The binder covered a surface of the UPF0102 protein GX635_07550, from Synergistales, made up of a helix, the neighbouring strands and loops, and the C-terminal tail. Structures and effects on binding all came from a prediction model, so they are plausible estimates rather than measurements.

Target sequence: MTAEHLLTGRRGEELAEAHLRAVGWTILERNVSFRGGELDIVARDGNELVVVEVRTRAPGWMQSGEESVGPRKIRRLVRTGMKYMDSRKWDGPWRIDVVAVTLPENGDAHIERFEDITAGGNFA

Starting minibinder, 67 residues: PETEEEEYNRLLLKQGMQAYKDLREAIAAGSSEFDVRANRRFVDLLVMMAKENPALFAKFEAFVRSQ

Structure prediction before any mutation:
């Protein structure tokens, strides 16, 4: 892992956070760590909490639009998300979204949000 | 002390029971506010329990029958 990758990841998370705030979400926590996993962003969308996994594509480093989170990673997010909600005493609804950030060589970053990635149950 | 597997199972069952209660409350309200998200979450948790731990799923079923 290079310093450029670390800075790219942090840049992507900053852009994702700004995007979520712009669409009216409240950012509750960032980079929350538990034994066995971490959460990039936890936000509130109305009465629902959202665990947001940020996926960043840097110019010339990653390629293709297949930045989807695989079944193994989804299971880890669910486990870590349950730990988070329990630790914060949240009894309400919550979900997991992915925000894919494509960093620019020029111009604006491209951001895509994939809502509720656990829907359909194909991650178990 | 609780193992990581025991913690996971306890949290999963807790989440399932709460999701069931939320679904029951939405239905009892008799409103168009029946929450698609509450129903979806309930189904997802059922699938997780059934696939990952049949004994845990049986505990959840017993809980449901007791309601």
């Amino acid at each position: 892992m290079t310093a450029e990758h670390l800075l790219t990841g942090r840049r992507g998370e900053e852009l994702a956070e700004a995007h979520l705030r712009a669409v009216g979400w409240t950012i509750l926590e960032r980079n929350v760590s538990f034994r066995g996993g971490e959460l990039d962003i936890v936000a509130r969308d109305g009465n629902e909490l959202v665990v947001v996994e940020v996926r960043t594509r840097a110019p010339g480093w990653m390629q293709s639009g297949e930045e989807s989170v695989g079944p193994r990673k989804i299971r880890r997010l669910v486990r870590t998300g349950m730990k988070y909600m329990d630790s914060r005493k949240w009894d309400g609804p919550w979900r997991i979204d992915v925000v894919a950030v494509t960093l620019p060589e020029n111009g604006d970053a491209h951001i895509e949000r994939f809502e509720d990635i656990t829907a359909g149950g194909n991650f178990a | 002390p609780e193992t990581e597997e025991e913690e996971y199972n306890r949290l999963l069952l807790k989440q399932g029971m709460q999701a069931y209660k939320d679904l029951r409350e939405a239905i009892a309200a008799g409103s168009s506010e029946f929450d698609v998200r509450a129903n979806r979450r309930f189904v997802d948790l059922l699938v997780m329990m059934a696939k990952e731990n049949p004994a845990l799923f049986a505990k959840f079923e017993a809980f449901v029958r007791s309601q």

The binder's first helix laid Y8, L11, L12 and Q15 around target M82, flanked by salt bridges from E4, E7 and K14. Its second helix presented R37 and R40 to acidic target residues, and M48 to target V78 and F123. This design was the initial running best, and each step was built on and compared with the running best of the time.

In the E5S+K14Y variant, predicted binding was weaker than in the running best. On the first helix, E5 had only grazed target R79, whereas K14 had formed a salt bridge with target D86. The variant could not be placed reliably, but losing that charge pair was a plausible cause.

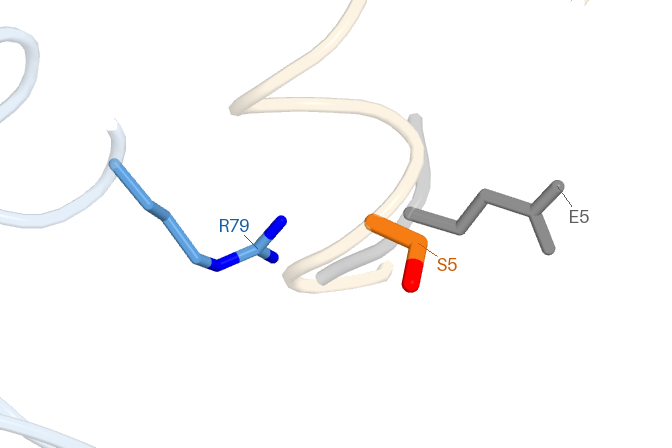
E5S overlaid on the earlier pose near target R79, with the old side chain gray, the new one orange and the target blue. The close-ups each come from a single predicted structure, whose polar contacts are dashed; the discussion ignores those that don't recur across predictions.

With L11Q+K14I, binding was expected to be severely compromised. L11 had rested against target M82, K83 and D86. Glutamine put a polar amide into that greasy contact, while isoleucine removed the charge facing target D86. Either could explain why no dependable pose emerged.

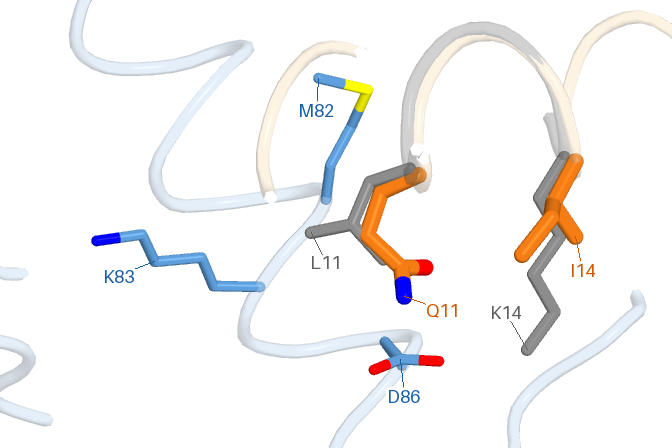
L11Q+K14I overlaid on the earlier pose, with target M82, K83 and D86.

L11Y+K51Y was a large predicted loss for binding. Tyrosine may have been too bulky for L11's place against the target helix. K51, on the second helix, had touched target A124, and without a trustworthy pose the two effects could not be separated.

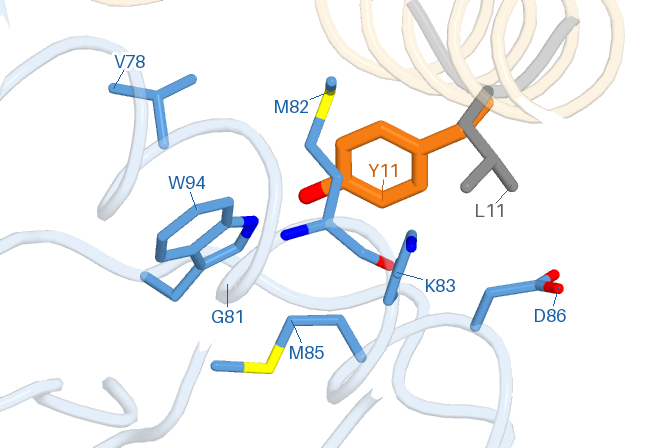
L11Y overlaid on the earlier pose, among target residues including M82, M85 and W94.

The next step was Y8K+D44N, and computed binding worsened sharply. The ring of Y8 had lain against target R79 and M82, while D44, on the second helix, had skimmed the target's tail. The variant's placement was uncertain; lysine presumably sacrificed aromatic packing and brought a positive charge near target R79.

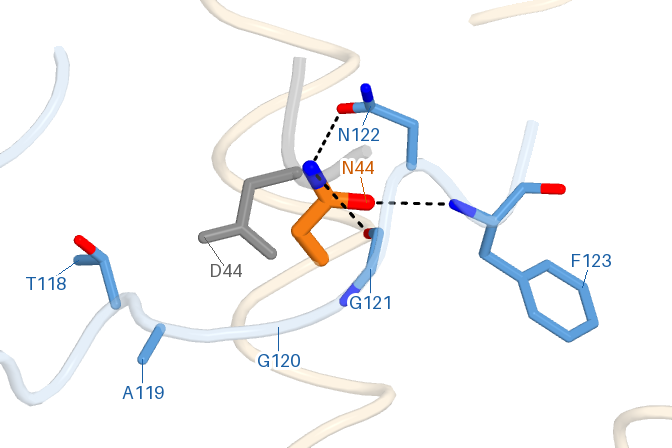
D44N beside target residues T118 to F123.

In the E5H+R40H variant, the modelled bond with the target was about as strong as in the running best, which was kept. H5 made no lasting contact. On the second helix, R40's salt bridge to target D116 gave way to histidine packing against target A119, suggesting that this bridge was dispensable.

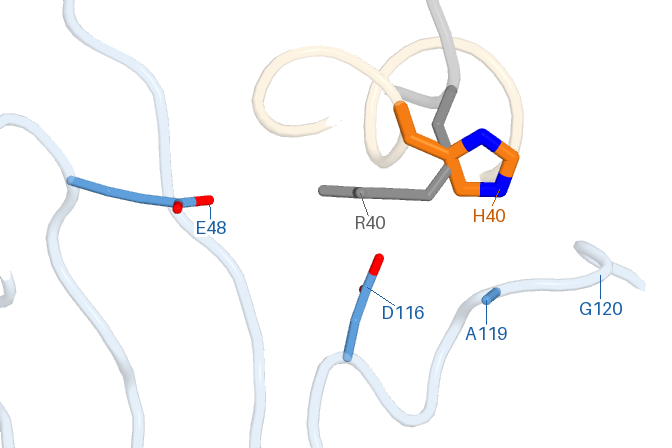
R40H with target E48, D116, A119 and G120.

Making R10L+E52Y was predicted to compromise binding badly. R10 on the first helix had only brushed target D86, as E52 on the second had brushed target R75 and A124. These faint contacts did not explain the loss of a reliable pose, although both substitutions removed charges complementary to the nearby target.

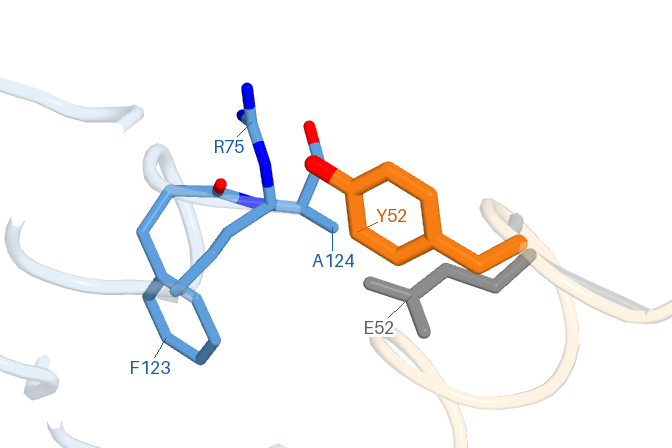
E52Y overlaid on the earlier pose, with target R75, F123 and A124.

L11A+D22E was a heavy loss for computed binding. No convincing pose remained. D22E kept the charge of a first-helix residue that scarcely reached target D91, so suspicion fell on alanine, probably too short to fill leucine's space against target M82, K83 and D86.

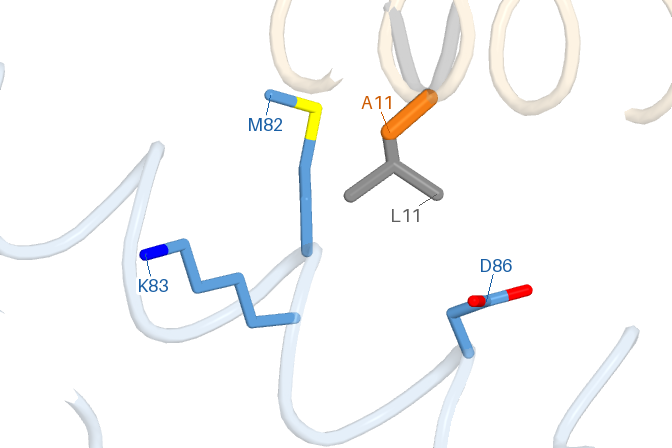
L11A overlaid on the earlier pose, with target M82, K83 and D86.

For Q15I+R41K, the prediction was that binding worsened greatly. Q15 had touched target M82 and hydrogen-bonded to target W94, whose backbone also accepted a hydrogen bond from R41 on the second helix. Isoleucine has no polar side-chain group and lysine has less reach than arginine, so both links may have suffered, though the new pose was unresolved.

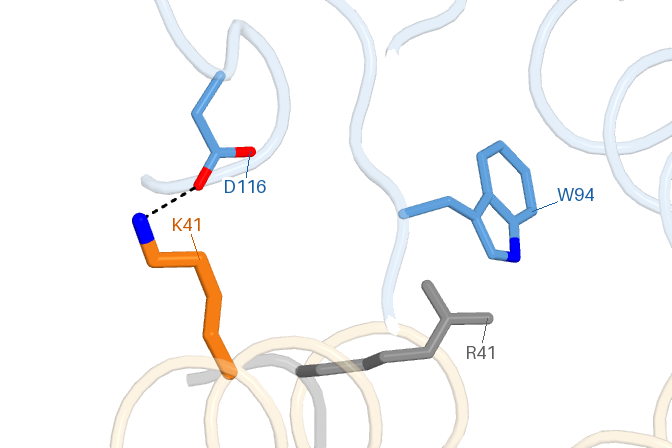
R41K with target W94 and D116.

In the R37Y+R41W variant, predicted binding roughly matched the running best, which stayed. Y37 gave up arginine's salt bridges to target E48 and E115, but also its proximity to the positive target R95. W41 traded a backbone hydrogen bond for packing against target P93 and W94. The binder shifted and R40 paired with target E115, so gains apparently offset losses.

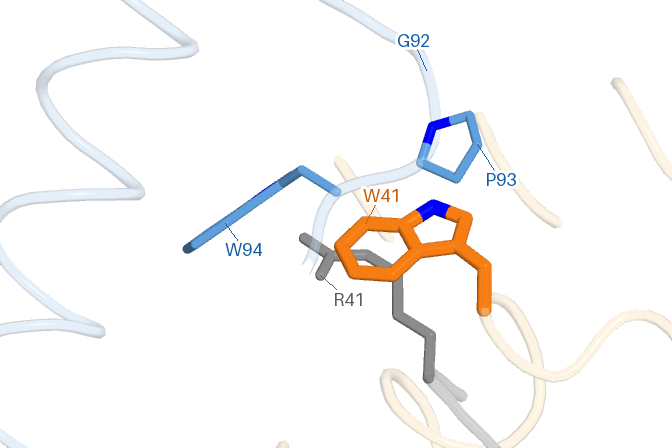
R41W with target G92, P93 and W94.

With E7D+Q18K, binding was expected to be compromised. On the first helix, the shorter D7 hardly reached target K83, losing glutamate's packing and salt bridge, and L11 came away from target M82. K18 gained a hydrogen bond to the backbone of target D91, and D44 one to target T118, but these seemingly did not compensate.

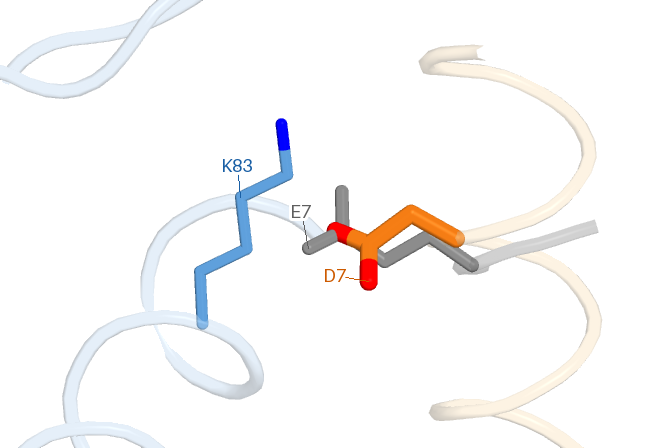
E7D beside target K83.

E4H+R40D was a major predicted loss for binding. It removed the salt bridges from E4 to target R35 and from R40 to target D116, and left the pose undetermined. Since histidine had been tolerated at position 40, repulsion between aspartate and the acidic target patch was a reasonable suspect, though E4H may have contributed.

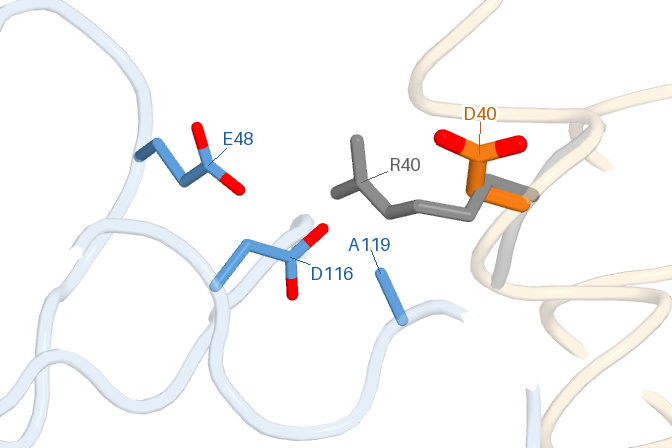
R40D overlaid on the earlier pose, with target E48, D116 and A119.

The following step was D22N+N39Y, and computed binding improved. N22 hydrogen-bonded to the backbone of target D91, which aspartate had merely approached. A neutral amide can donate such a bond and avoids setting two acids side by side. Position 39, on the second helix, had no stable contact before or after. Both substitutions were carried forward, their separate contributions unknown.

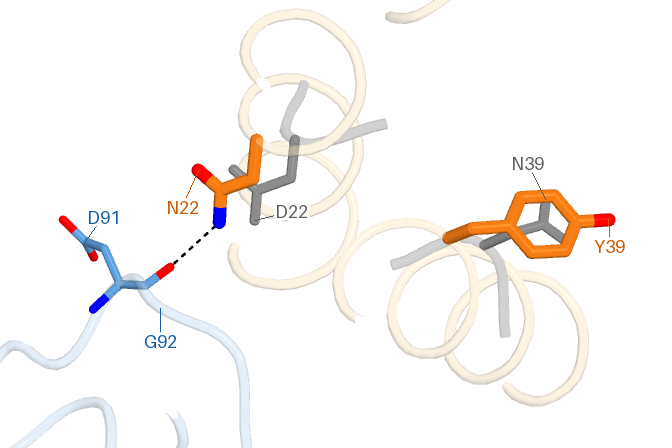
D22N+N39Y with target D91 and G92.

In the F34R+M49L variant, the modelled bond with the target was stronger than in the running best. Neither second-helix position had held a steady contact; now R34 formed a salt bridge with target D45 and L49 met the ring of target F123. The binder also shifted, bringing D35 to target N47, A38 to target P93 and R41 to target E48. The broader footprint probably helped, and both substitutions were kept.

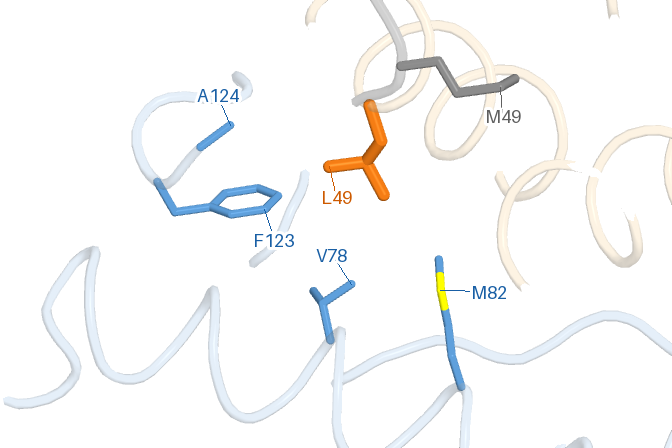
M49L with target V78, M82, F123 and A124.

Making F42L+M48L was predicted to improve binding, and this variant became the running best. On the second helix, L42 kept phenylalanine's contact with target W94 but not P93, while L48 added target A124 to methionine's G121 and F123. Q15 lost its hydrogen bond to target W94, and E52 its packing against target A124. The leucines may have fitted more snugly, but the contacts alone did not explain the gain.

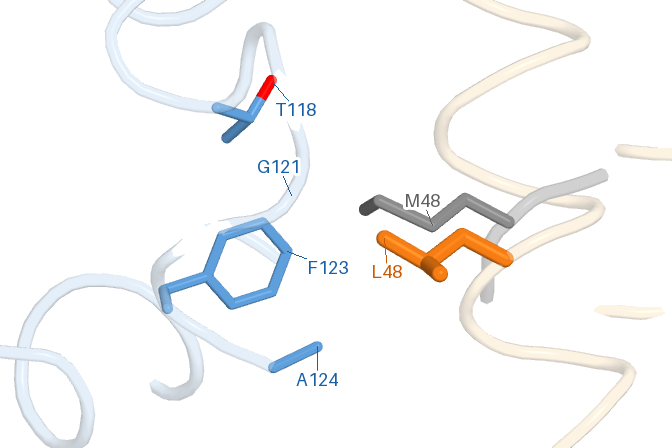
M48L with target T118, G121, F123 and A124.

D35E+Y39N was binding-neutral in the prediction and was not adopted. E35 lost the hydrogen bond to target N47. Y39 had by now settled against target G92 and P93, and asparagine retained only the proline contact. Neither that hydrogen bond nor the aromatic ring appeared essential.

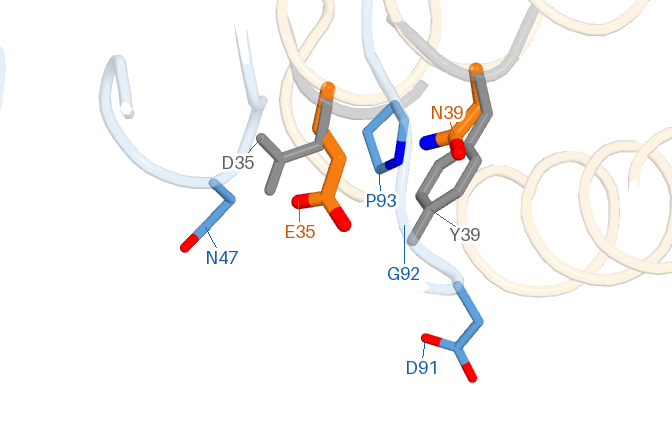
D35E+Y39N with target N47, D91, G92 and P93.

For L42W+L45S, computed binding worsened markedly. L45, on the second helix, had nestled among target V78, T118 and F123, whereas serine only hydrogen-bonded to T118. W42 touched target P93 and W94, and Q15 regained its bond to the latter, but Y39 left target G92 and L48 left target G121 and F123. A small polar residue probably undermined this hydrophobic patch, although tryptophan's bulk could also have disturbed it.

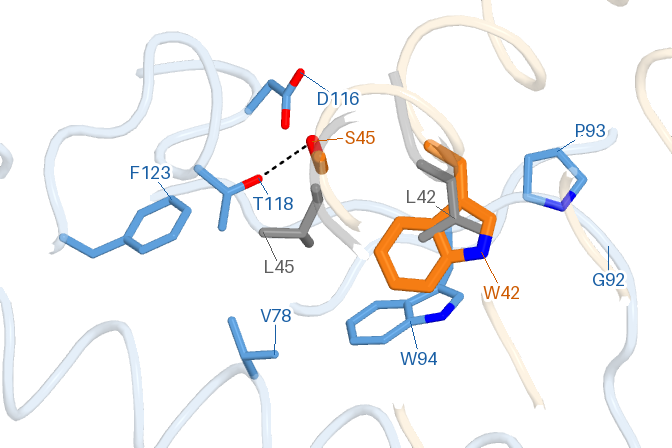
L42W+L45S among target residues including V78, W94, T118 and F123.

In the E7R+N22Y variant, predicted binding was about as strong as in the running best, which was retained. R7 still lay against target K83, despite replacing a salt bridge with like charges. Y22 exchanged the backbone hydrogen bond for packing against target D91. At both positions, simple contact may have been enough.

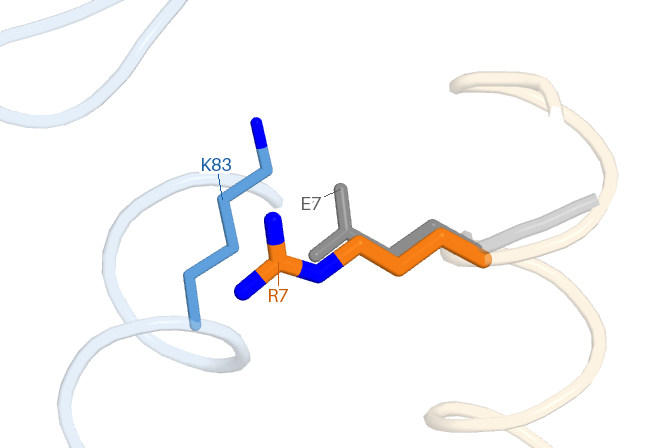
E7R beside target K83.

With R34Q+D35T, binding was expected to suffer greatly. R34 had held target D45 by a salt bridge and a backbone hydrogen bond, and D35 had bonded to target N47; neither replacement kept a stable contact. The binder shifted, with Q15 and R41 engaging target W94, while N22 lost its bond to target D91 and A38 left target P93. Because D35E had shed its hydrogen bond harmlessly, R34 was the likelier anchor.

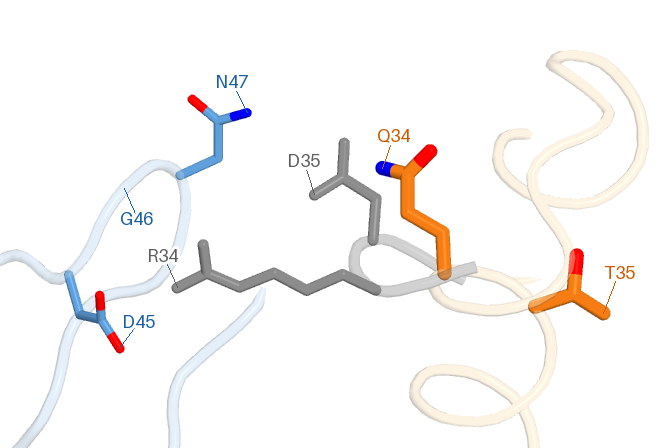
R34Q+D35T with target D45, G46 and N47.

E4N+E7F was predicted to be binding-neutral and was not carried forward. Both glutamates had been forming salt bridges with target K83. N4 made no persistent contact, while F7 leaned against that lysine. Together with the aspartate and arginine variants, this suggested that position 7 needed reach more than negative charge.

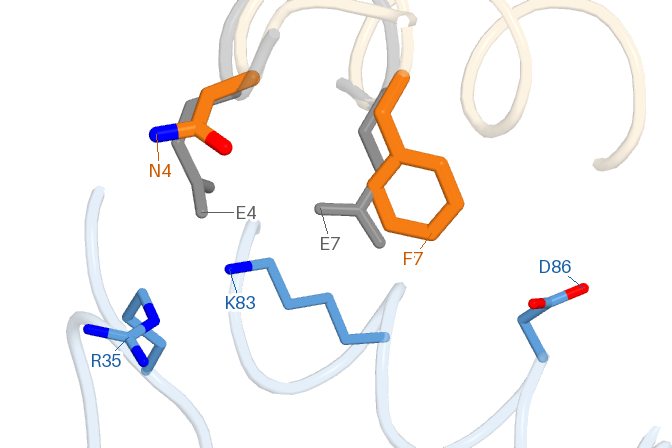
E4N+E7F with target R35, K83 and D86.

The best design overall carried D22N+F34R+N39Y+F42L+M48L+M49L. It ranked far above the start in predicted binding, and its interface was modelled with confidence.

Final sequence: PETEEEEYNRLLLKQGMQAYKNLREAIAAGSSERDVRAYRRLVDLLVLLAKENPALFAKFEAFVRSQ

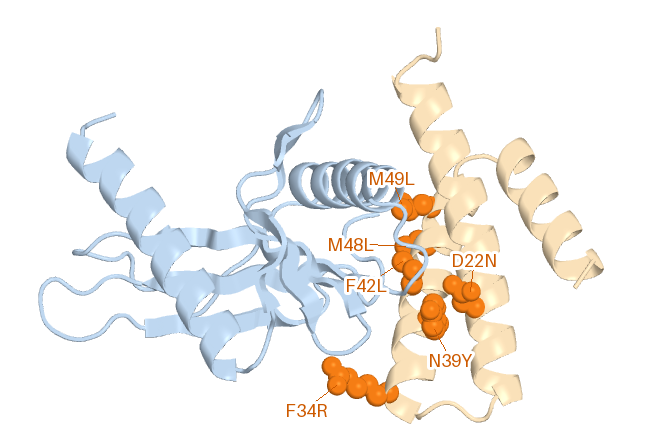
The whole final complex, with the target pale blue, the binder pale orange and side chains that differ from the start as orange spheres.

Since substitutions came in pairs, preferences at single positions remained inferences. On the first helix, the predictions favored a hydrophobic cluster around target M82, with aromatic Y8 and leucine at position 11, supported by the amide of Q15 and a positive K14 facing target D86. On the second, they favored leucines at 42, 45, 48 and 49 across target W94, V78 and the tail around F123, plus arginine at 34 to hold target D45. Positions 7, 22 and 39 were more permissive, with a long side chain preferred at 7 and an uncharged one at 22. The changes to avoid were a smaller, polar or bulkier residue at 11, lysine at 8, a small polar residue at 45, an acid at 40 opposite target D116, and loss of the positive charge at 14 or 34.